# Side-chain replacements in a minibinder against a DNA repair methyltransferase

The target is methylated-DNA--protein-cysteine methyltransferase from Lactobacillales, or possibly one domain of it.

Target sequence: MKLTVPFGSIWLNADDEGLTRVSFFEIENHQTNRFTEQAADELTDYFAGKRTHFTIPLSIHSGTVFQQNVWAALYQIPYGETRSYLDIAQAVNSPKAVRAIGQANSKNPLPIIIPCHRVIGKNGKLTGYLGSSEQDGLSIKKFLLHIENVPVNDD

Starting sequence of the 63-residue binder: QSNYTKSERLKIRFILNWLKNLVEEGIELKDKEFVKRVMEEAKKDPELQKSLQELEDAIKAAQ

Folding the sequences together gives this model.
């Protein structure tokens, strides 16, 4: 399912158990079902500032055990709050794994819904978003944080 | 002169483009109060006038 969003388009995919992927690039062989429709509705309300919590069931079948633990920790970050990479490393009992947290964030199968954009660098600096280019990645991350009323360092 | 920071301007520009693209795709803008508020916010910043005009033109062309 393709969804028109404030920064362009995203593609949603799901299985019979829940949402499997949110992509900033077109997904081949994607399915449109009840879960993609629910995700589209919830994301639309989120972008309009009407929703702070997602209820769409998630169906995650990818990533290492470590990466899945990281994504679970990200999912716990409340709307309008941020965490450092060290905070997440500590949450998954791997305080020396800060670089691996960044790698796990870049491989997040469900960006926005699993809020990797809520992880920021020391002193509020934005260091990247899903391995994206300077213009697209940081602009999207700034937008998401601003929707949530998080102060953004414009440096 | 502009009353918005770079981040505030970026947010409003993204929302204006979103609403324009929805109108150009033939999707009805159901939340009239939200649309009105976004357009009023955009009027406050000279750098948003191009994006605001593009949305107004798209709405006019859809009717």
């Amino acid at each position: 399912m393709k969804l028109t969003v404030p920064f362009g388009s995203i593609w949603l995919n799901a299985d019979d158990e829940g949402l499997t992927r949110v992509s900033f690039f077109e997904i081949e062989n994607h399915q449109t079902n009840r879960f993609t429709e629910q995700a589209a509705d919830e994301l639309t309300d989120y972008f309009a500032g009407k929703r702070t919590h997602f209820t769409i069931p998630l169906s995650i079948h990818s990533g290492t055990v470590f990466q899945q633990n990281v994504w679970a920790a990200l999912y716990q970050i409340p709307y309008g709050e941020t965490r450092s990479y060290l905070d997440i490393a500590q949450a998954v009992n791997s305080p020396k794994a800060v670089r691996a947290i960044g790698q796990a964030n870049s491989k997040n199968p469900l960006p926005i819904i699993i809020p990797c954009h809520r992880v920021i660098g020391k002193n509020g600096k934005l260091t990247g978003y899903l391995g994206s280019s300077e213009q697209d990645g940081l602009s999207i991350k700034k937008f998401l944080l601003h929707i949530e009323n998080v102060p953004v360092n414009d440096d | 002169q502009s009353n918005y920071t770079k981040s505030e301007r970026l947010k409003i520009r993204f929302i204006l483009n979103w609403l324009k693209n929805l109108v150009e795709e033939g999707i009805e803008l159901k939340d009239k109060e939200f649309v009105k508020r976004v357009m009023e916010e955009a009027k406050k910043d000279p750098e948003l006038q191009k994006s605001l005009q593009e949305l107004e033109d798209a709405i006019k062309a859809a009717q």

All structures and binding outcomes here come from computation, and none has been measured.

## The site

The target offers a largely nonpolar surface, where loop residues P6 and F7 lie between F47 and F143 on neighbouring helices. The binder lays its first helix across this surface. Binder F14 rests against target P6, F7, S139 and F143, while binder W18 lies against target T4, V5, P6, T44, F47 and A48.

Polar contacts flank this centre. Binder S7 and E25 form hydrogen bonds with target D154 and T4, respectively, and binder D31 makes a salt bridge with target K50.

Each trial alters the parent sequence, meaning the best binder so far, and is judged against it.

## Trial 1: F14Y and A42G

Together, F14Y in the first helix and A42G in the second are predicted to strengthen binding, and both are carried forward. Tyrosine adds a hydroxyl but keeps the ring's contacts with target P6, F7, S139 and F143. Binder position 42 has no consistent contact before or after. Elsewhere, binder K6 gains target D154 and binder W18 loses target A48. These shifts do not clearly explain the gain, and neither replacement can claim it alone.

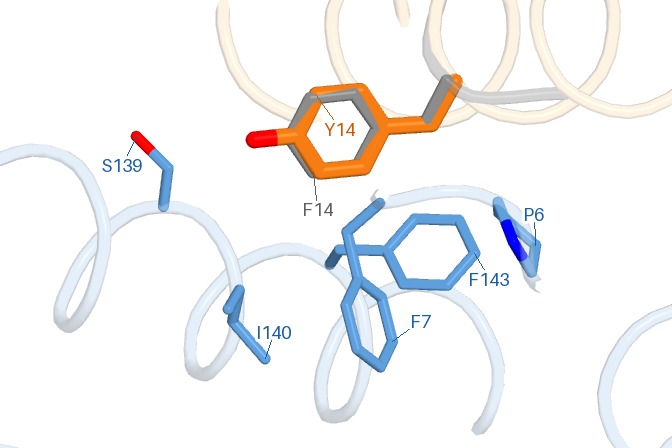
F14Y beside target P6, F7, S139, I140 and F143, with the old side chain gray, the new one orange and target residues blue. The close-ups each come from a single predicted structure, whose polar contacts are dashed; the text counts only contacts that most of the models share.

## Trial 2: I15V and L22F

With I15V and L22F in the first helix, predicted affinity is much lower, and the parent sequence stays. Binder I15 touches target F143 and binder L22 touches target T4, but the variant cannot be placed reliably. Valine may reach too little, or phenylalanine may crowd its neighbours; the pair leaves this unresolved.

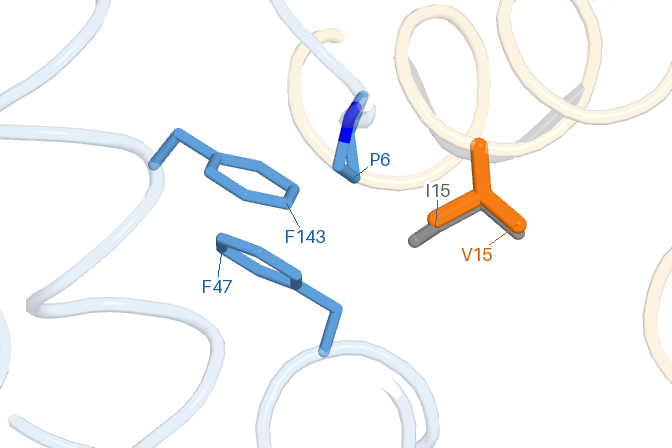
I15V laid onto the parent's pose, with target P6, F47 and F143.

## Trial 3: W18N

W18N is predicted to weaken binding greatly and is dropped. In the parent sequence, this first-helix tryptophan covers target T4, V5, P6, T44 and F47 and donates a hydrogen bond to the T4 backbone. No dependable complex emerges with asparagine, which is probably too small and polar to cover this patch.

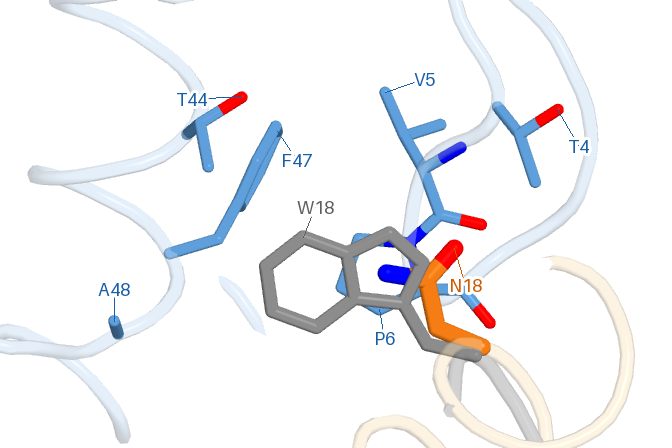
W18N superimposed on the parent's pose, with target T4, V5, P6, T44, F47 and A48.

## Trial 4: K11Y

The first-helix replacement K11Y is predicted to be neutral, so lysine stays. Both side chains meet target F143, H146 and I147, and the variant's W18 regains target A48. Lysine can pack through its hydrocarbon stem much as a ring does, and its charge appears dispensable here.

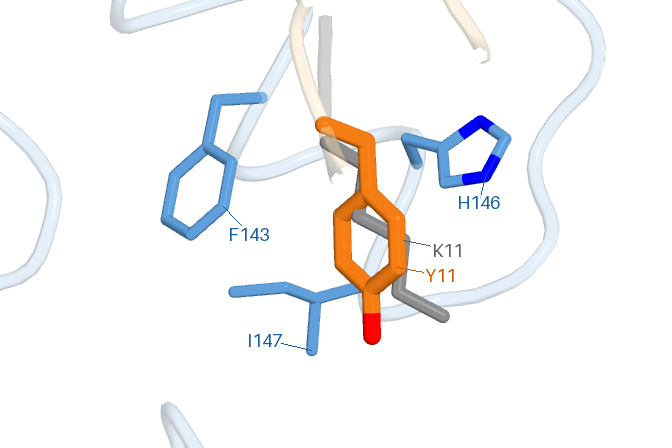
K11Y with target F143, H146 and I147.

## Trial 5: L10R

The modelled interaction gets much weaker with L10R, which is not kept. Binder L10 leans from the first helix against target S139, whereas the arginine variant has no trustworthy placement. A longer, positively charged side chain may be hard to accommodate near target K142.

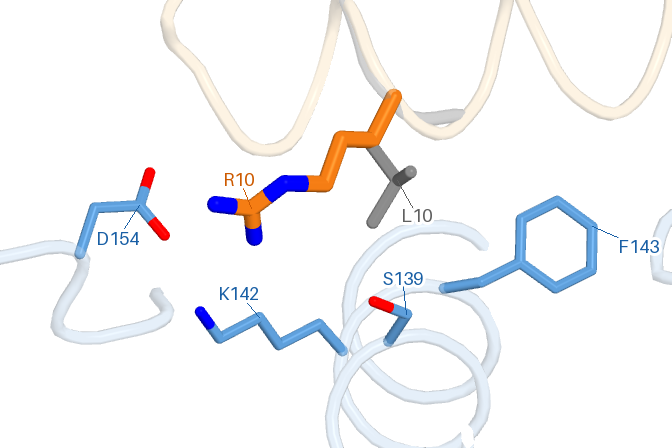
L10R laid onto the parent's pose, with target S139, K142, F143 and D154.

## Trial 6: K11R

K11R is far inferior by the score, leaving the parent sequence unchanged. Lysine contacts target F143, H146 and I147, but with arginine the binding arrangement becomes uncertain. Neither charge nor bulk alone explains this, since lysine is also positive and tyrosine is tolerated. Arginine's broad, charged guanidinium group may be a particularly poor match for this mostly nonpolar patch.

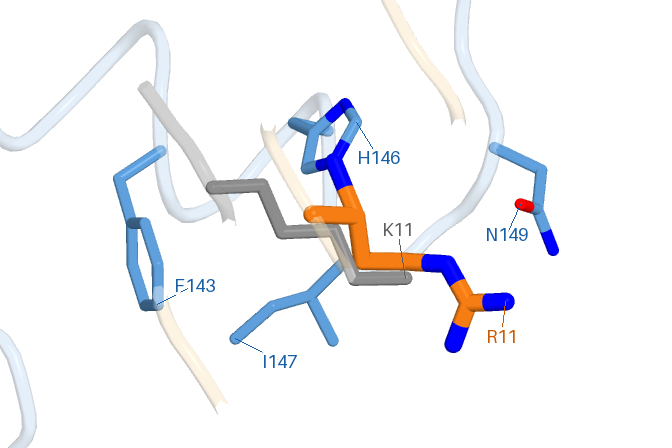
K11R with target F143, H146, I147 and N149.

## Trial 7: I15L

Predicted affinity is higher with I15L, which enters the parent sequence. Isoleucine touches only target F143, while leucine also reaches target P6. The two side chains are the same size, but leucine branches farther from the backbone. That shape may help it span the two target residues, and it generally suits a helix better.

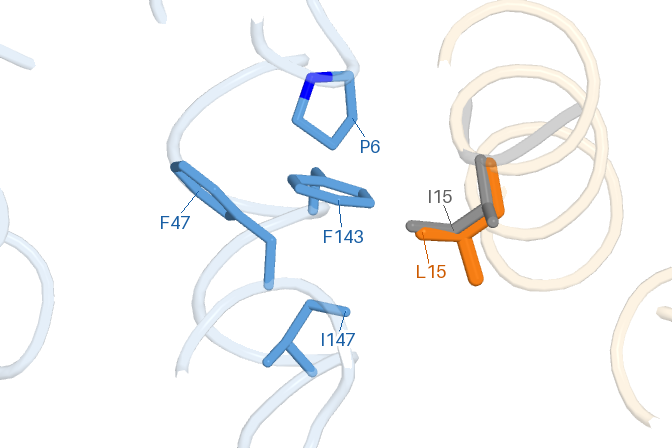
I15L with target P6, F47, F143 and I147.

## Trial 8: K11A

K11A is predicted to be beneficial and is retained. Alanine's methyl group keeps the contacts that lysine makes in the current parent, with target F143 and H146, and binder K6 gains a backbone hydrogen bond to target D154. A long side chain seems unnecessary here. Alanine may help because it favors a helix and packs without confining a flexible, charged chain.

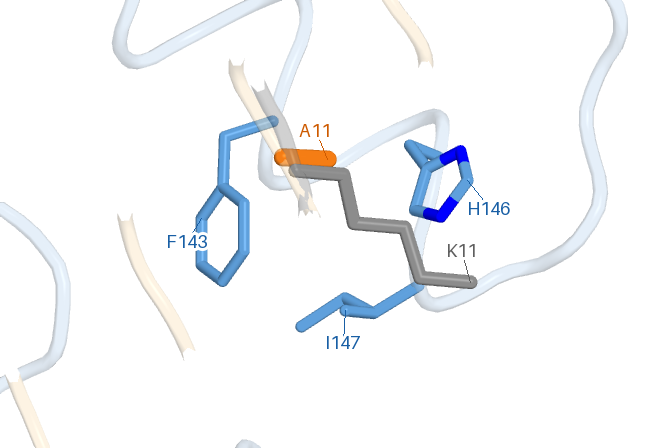
K11A with target F143, H146 and I147.

## Trial 9: S7L and E8Y

Combining S7L and E8Y, near the start of the first helix, is predicted to be strongly deleterious, and both are discarded. Binder S7 makes backbone and side-chain hydrogen bonds with target D154, and binder E8 rests on target H146. The variant's position on the target is unresolved. Leucine lacks serine's hydroxyl, a plausible cost, although the new tyrosine could also be responsible.

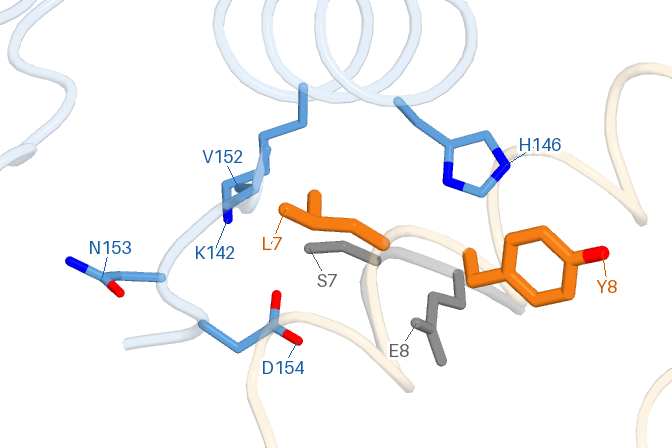
S7L and E8Y superimposed on the parent's pose, with target K142, H146, V152, N153 and D154.

## Trial 10: Y14F

Restoring phenylalanine with Y14F leaves predicted affinity about the same, and tyrosine stays. Either ring contacts target P6, F7, S139 and F143, so the hydroxyl seems to add little. This also cautions against crediting F14Y for the gain in trial 1.

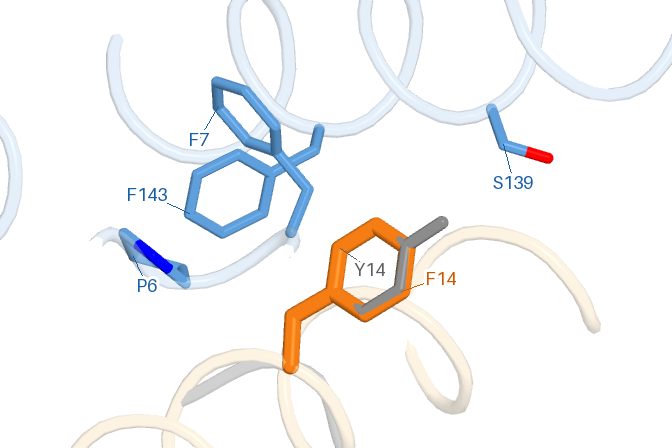
Y14F with target P6, F7, S139 and F143.

## Trial 11: Y14W and R37H

Y14W with R37H makes the modelled interaction much weaker, and neither is adopted. Tryptophan keeps tyrosine's partners and adds target I140, but binder L10 loses target S139. In the second helix, binder R37 only grazes target A48, and histidine makes no lasting contact. The larger ring may displace binder L10, though an effect of R37H cannot be excluded. Reaching an extra residue does not guarantee a better design.

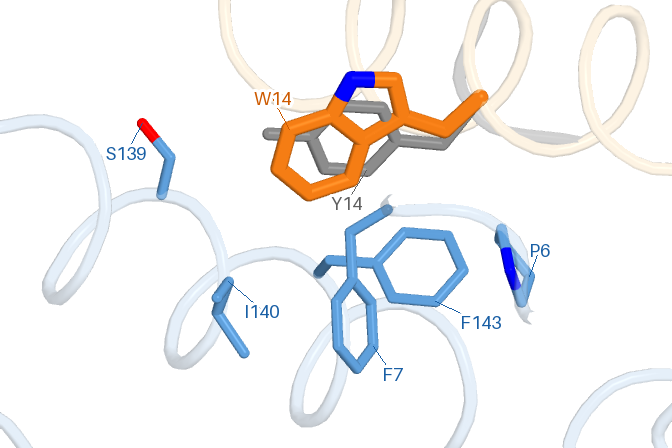
Y14W with target P6, F7, S139, I140 and F143.

## Trial 12: Y14V

Y14V is predicted to weaken binding sharply, so the parent sequence stands. Valine still touches target P6 and F143 but no longer reaches target F7 or S139, and binder W18 loses target A48. Since phenylalanine and tyrosine perform alike, this position appears to need the reach and flat face of their ring.

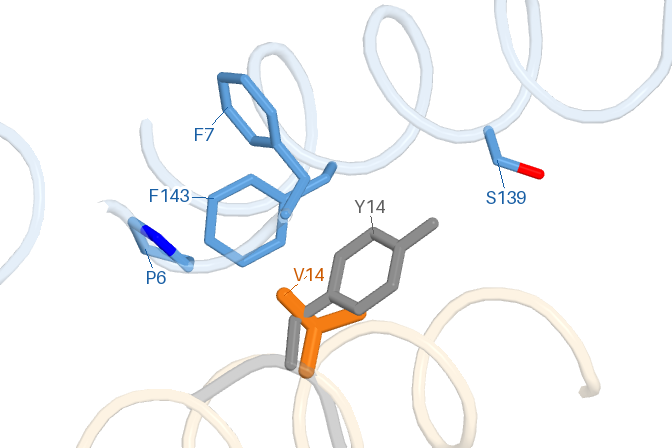
Y14V with target P6, F7, S139 and F143.

## Trial 13: L10T and F34E

The variant carrying L10T and F34E is far inferior by the score and is set aside. In the parent sequence, L10 meets target S139, and F34 in the second helix covers target A48. The variant yields no reliable bound structure. Both replacements put polar groups where nonpolar ones were packed, so either could account for the loss.

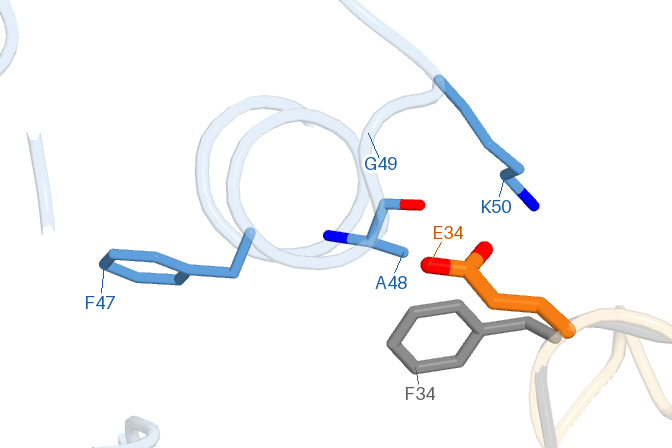
F34E laid onto the parent's pose, with target F47, A48, G49 and K50.

## Trial 14: W18Y

Predicted affinity is essentially unchanged by W18Y, and tryptophan remains. Tyrosine holds on to target T4, V5 and P6 but gives up target T44, F47 and A48, along with the hydrogen bond to the T4 backbone. Read alongside W18N, this suggests that covering target T4 through P6 with a large ring matters more than that particular bond.

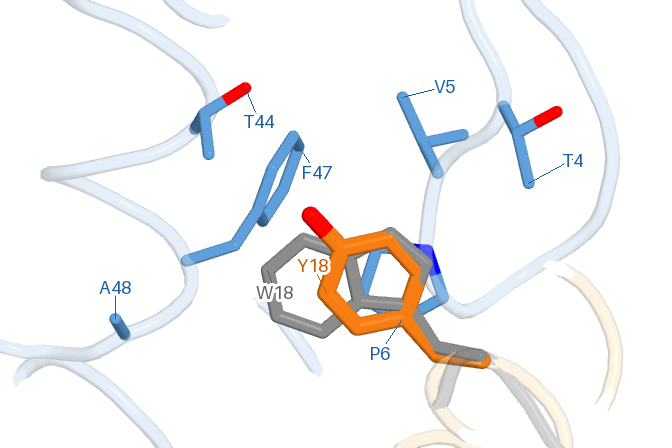
W18Y with target T4, V5, P6, T44, F47 and A48.

## Trial 15: T5Y and D31W

The loop replacements T5Y and D31W are jointly predicted to be neutral and are not carried forward. Binder positions 5 and 6 lose their hydrogen bonds to target D154, which binder N3 now touches. Binder position 31 trades its salt bridge with target K50 for packing against target T44 and A48 and a hydrogen bond to target D45. Gains and losses may cancel, or these outer contacts may each matter little.

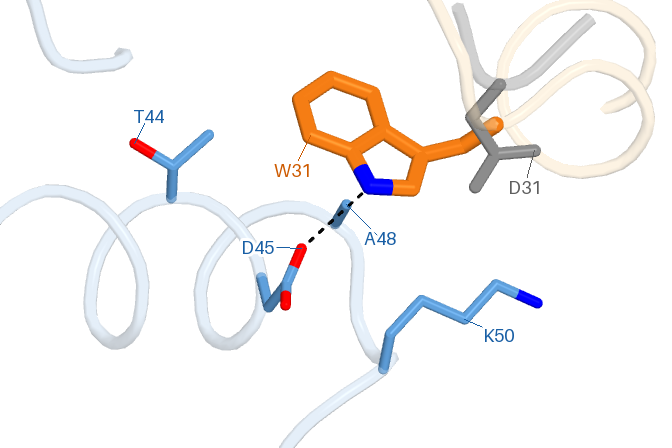
D31W with target T44, D45, A48 and K50.

## Trial 16: S7T and L15K

The modelled interaction gets stronger with S7T and L15K, and both join the parent sequence. Threonine preserves serine's hydrogen bonds to target D154 and, with its extra methyl group, also packs against target K142, H146 and V152. Lysine at binder position 15 keeps target F143 but loses target P6. Threonine's added packing is an attractive explanation, but neither replacement is tested alone.

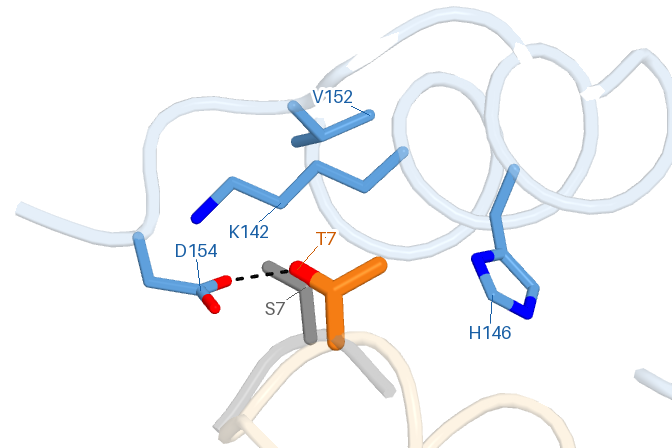
S7T with target K142, H146, V152 and D154.

## Trial 17: W18F and D31S

Pairing W18F with D31S gives much lower predicted affinity, and both are rejected. The parent's W18 covers the patch around target P6 and bonds to the target T4 backbone, while its D31 pairs with target K50. The variant cannot be positioned with confidence. Phenylalanine cannot make that hydrogen bond, nor serine that salt bridge, yet trials 14 and 15 each lose one without penalty. Losing both may be too much, or these particular side chains may fit poorly.

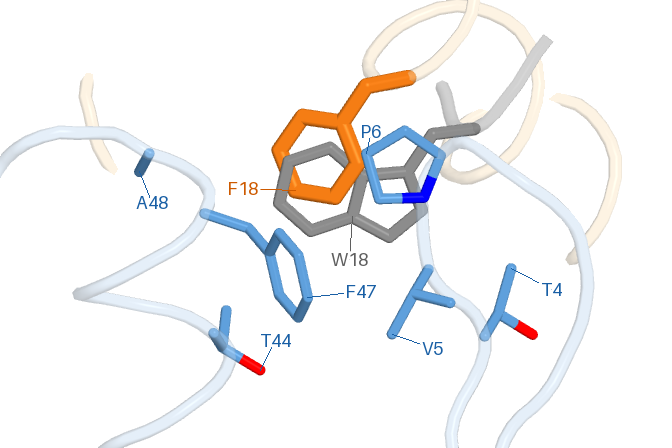
W18F with target T4, V5, P6, T44, F47 and A48.

## Trial 18: Y14F

In the updated parent sequence, Y14F is again predicted to be neutral, and tyrosine is kept. Contacts with target P6, F7, S139 and F143 persist, supporting the inference that the ring does the work.

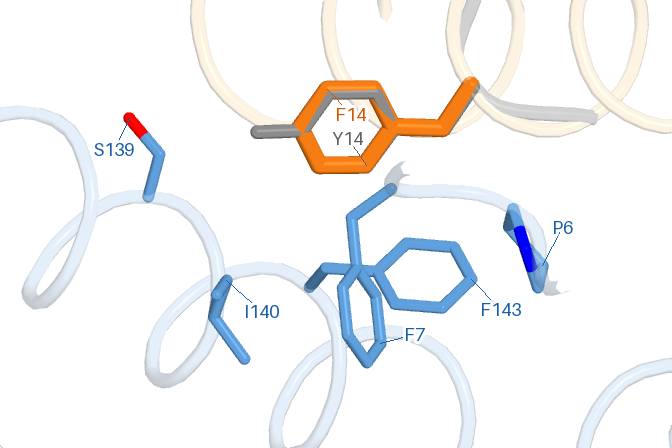
Y14F with target P6, F7, S139, I140 and F143.

## The resulting design

The best design is that of trial 16, which differs from the start by S7T, K11A, F14Y, I15K and A42G. It is far superior to the starting binder by the score, and its interface is predicted with confidence.

Final sequence: QSNYTKTERLAIRYKLNWLKNLVEEGIELKDKEFVKRVMEEGKKDPELQKSLQELEDAIKAAQ

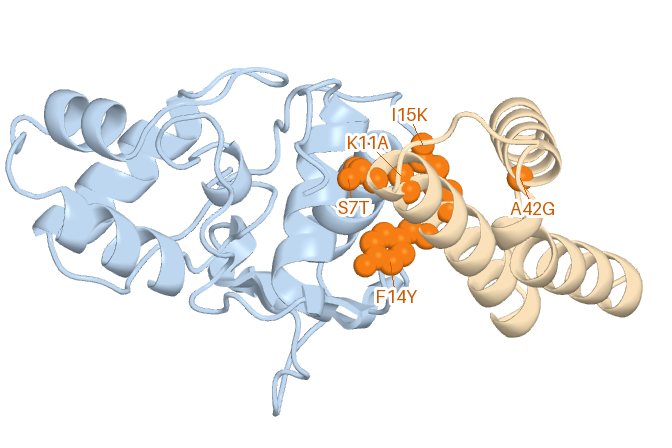
The whole final complex, with the target pale blue, the binder pale orange and side chains that differ from the start as orange spheres.

## What this target wants from a binder

The predictions favor a first helix with aromatic side chains at positions 14 and 18. Phenylalanine or tyrosine suits position 14, against target P6, F7, S139 and F143. Tryptophan or tyrosine suits position 18, over target T4, V5 and P6.

Along the same helix, they favor alanine at position 11, facing target F143 and H146, and a side chain at 15 that reaches target F143. Leucine outperforms isoleucine there, while lysine is supported only together with threonine at 7, which combines packing with hydrogen bonds to target D154. The best design also retains nonpolar L10 and F34, against target S139 and A48.

The clearest replacements to avoid, according to the predictions, are arginine at binder position 10 or 11, valine at 14 and asparagine at 18. The evidence against I15V with L22F, S7L with E8Y, Y14W with R37H, L10T with F34E, and W18F with D31S applies only to each pair as a whole.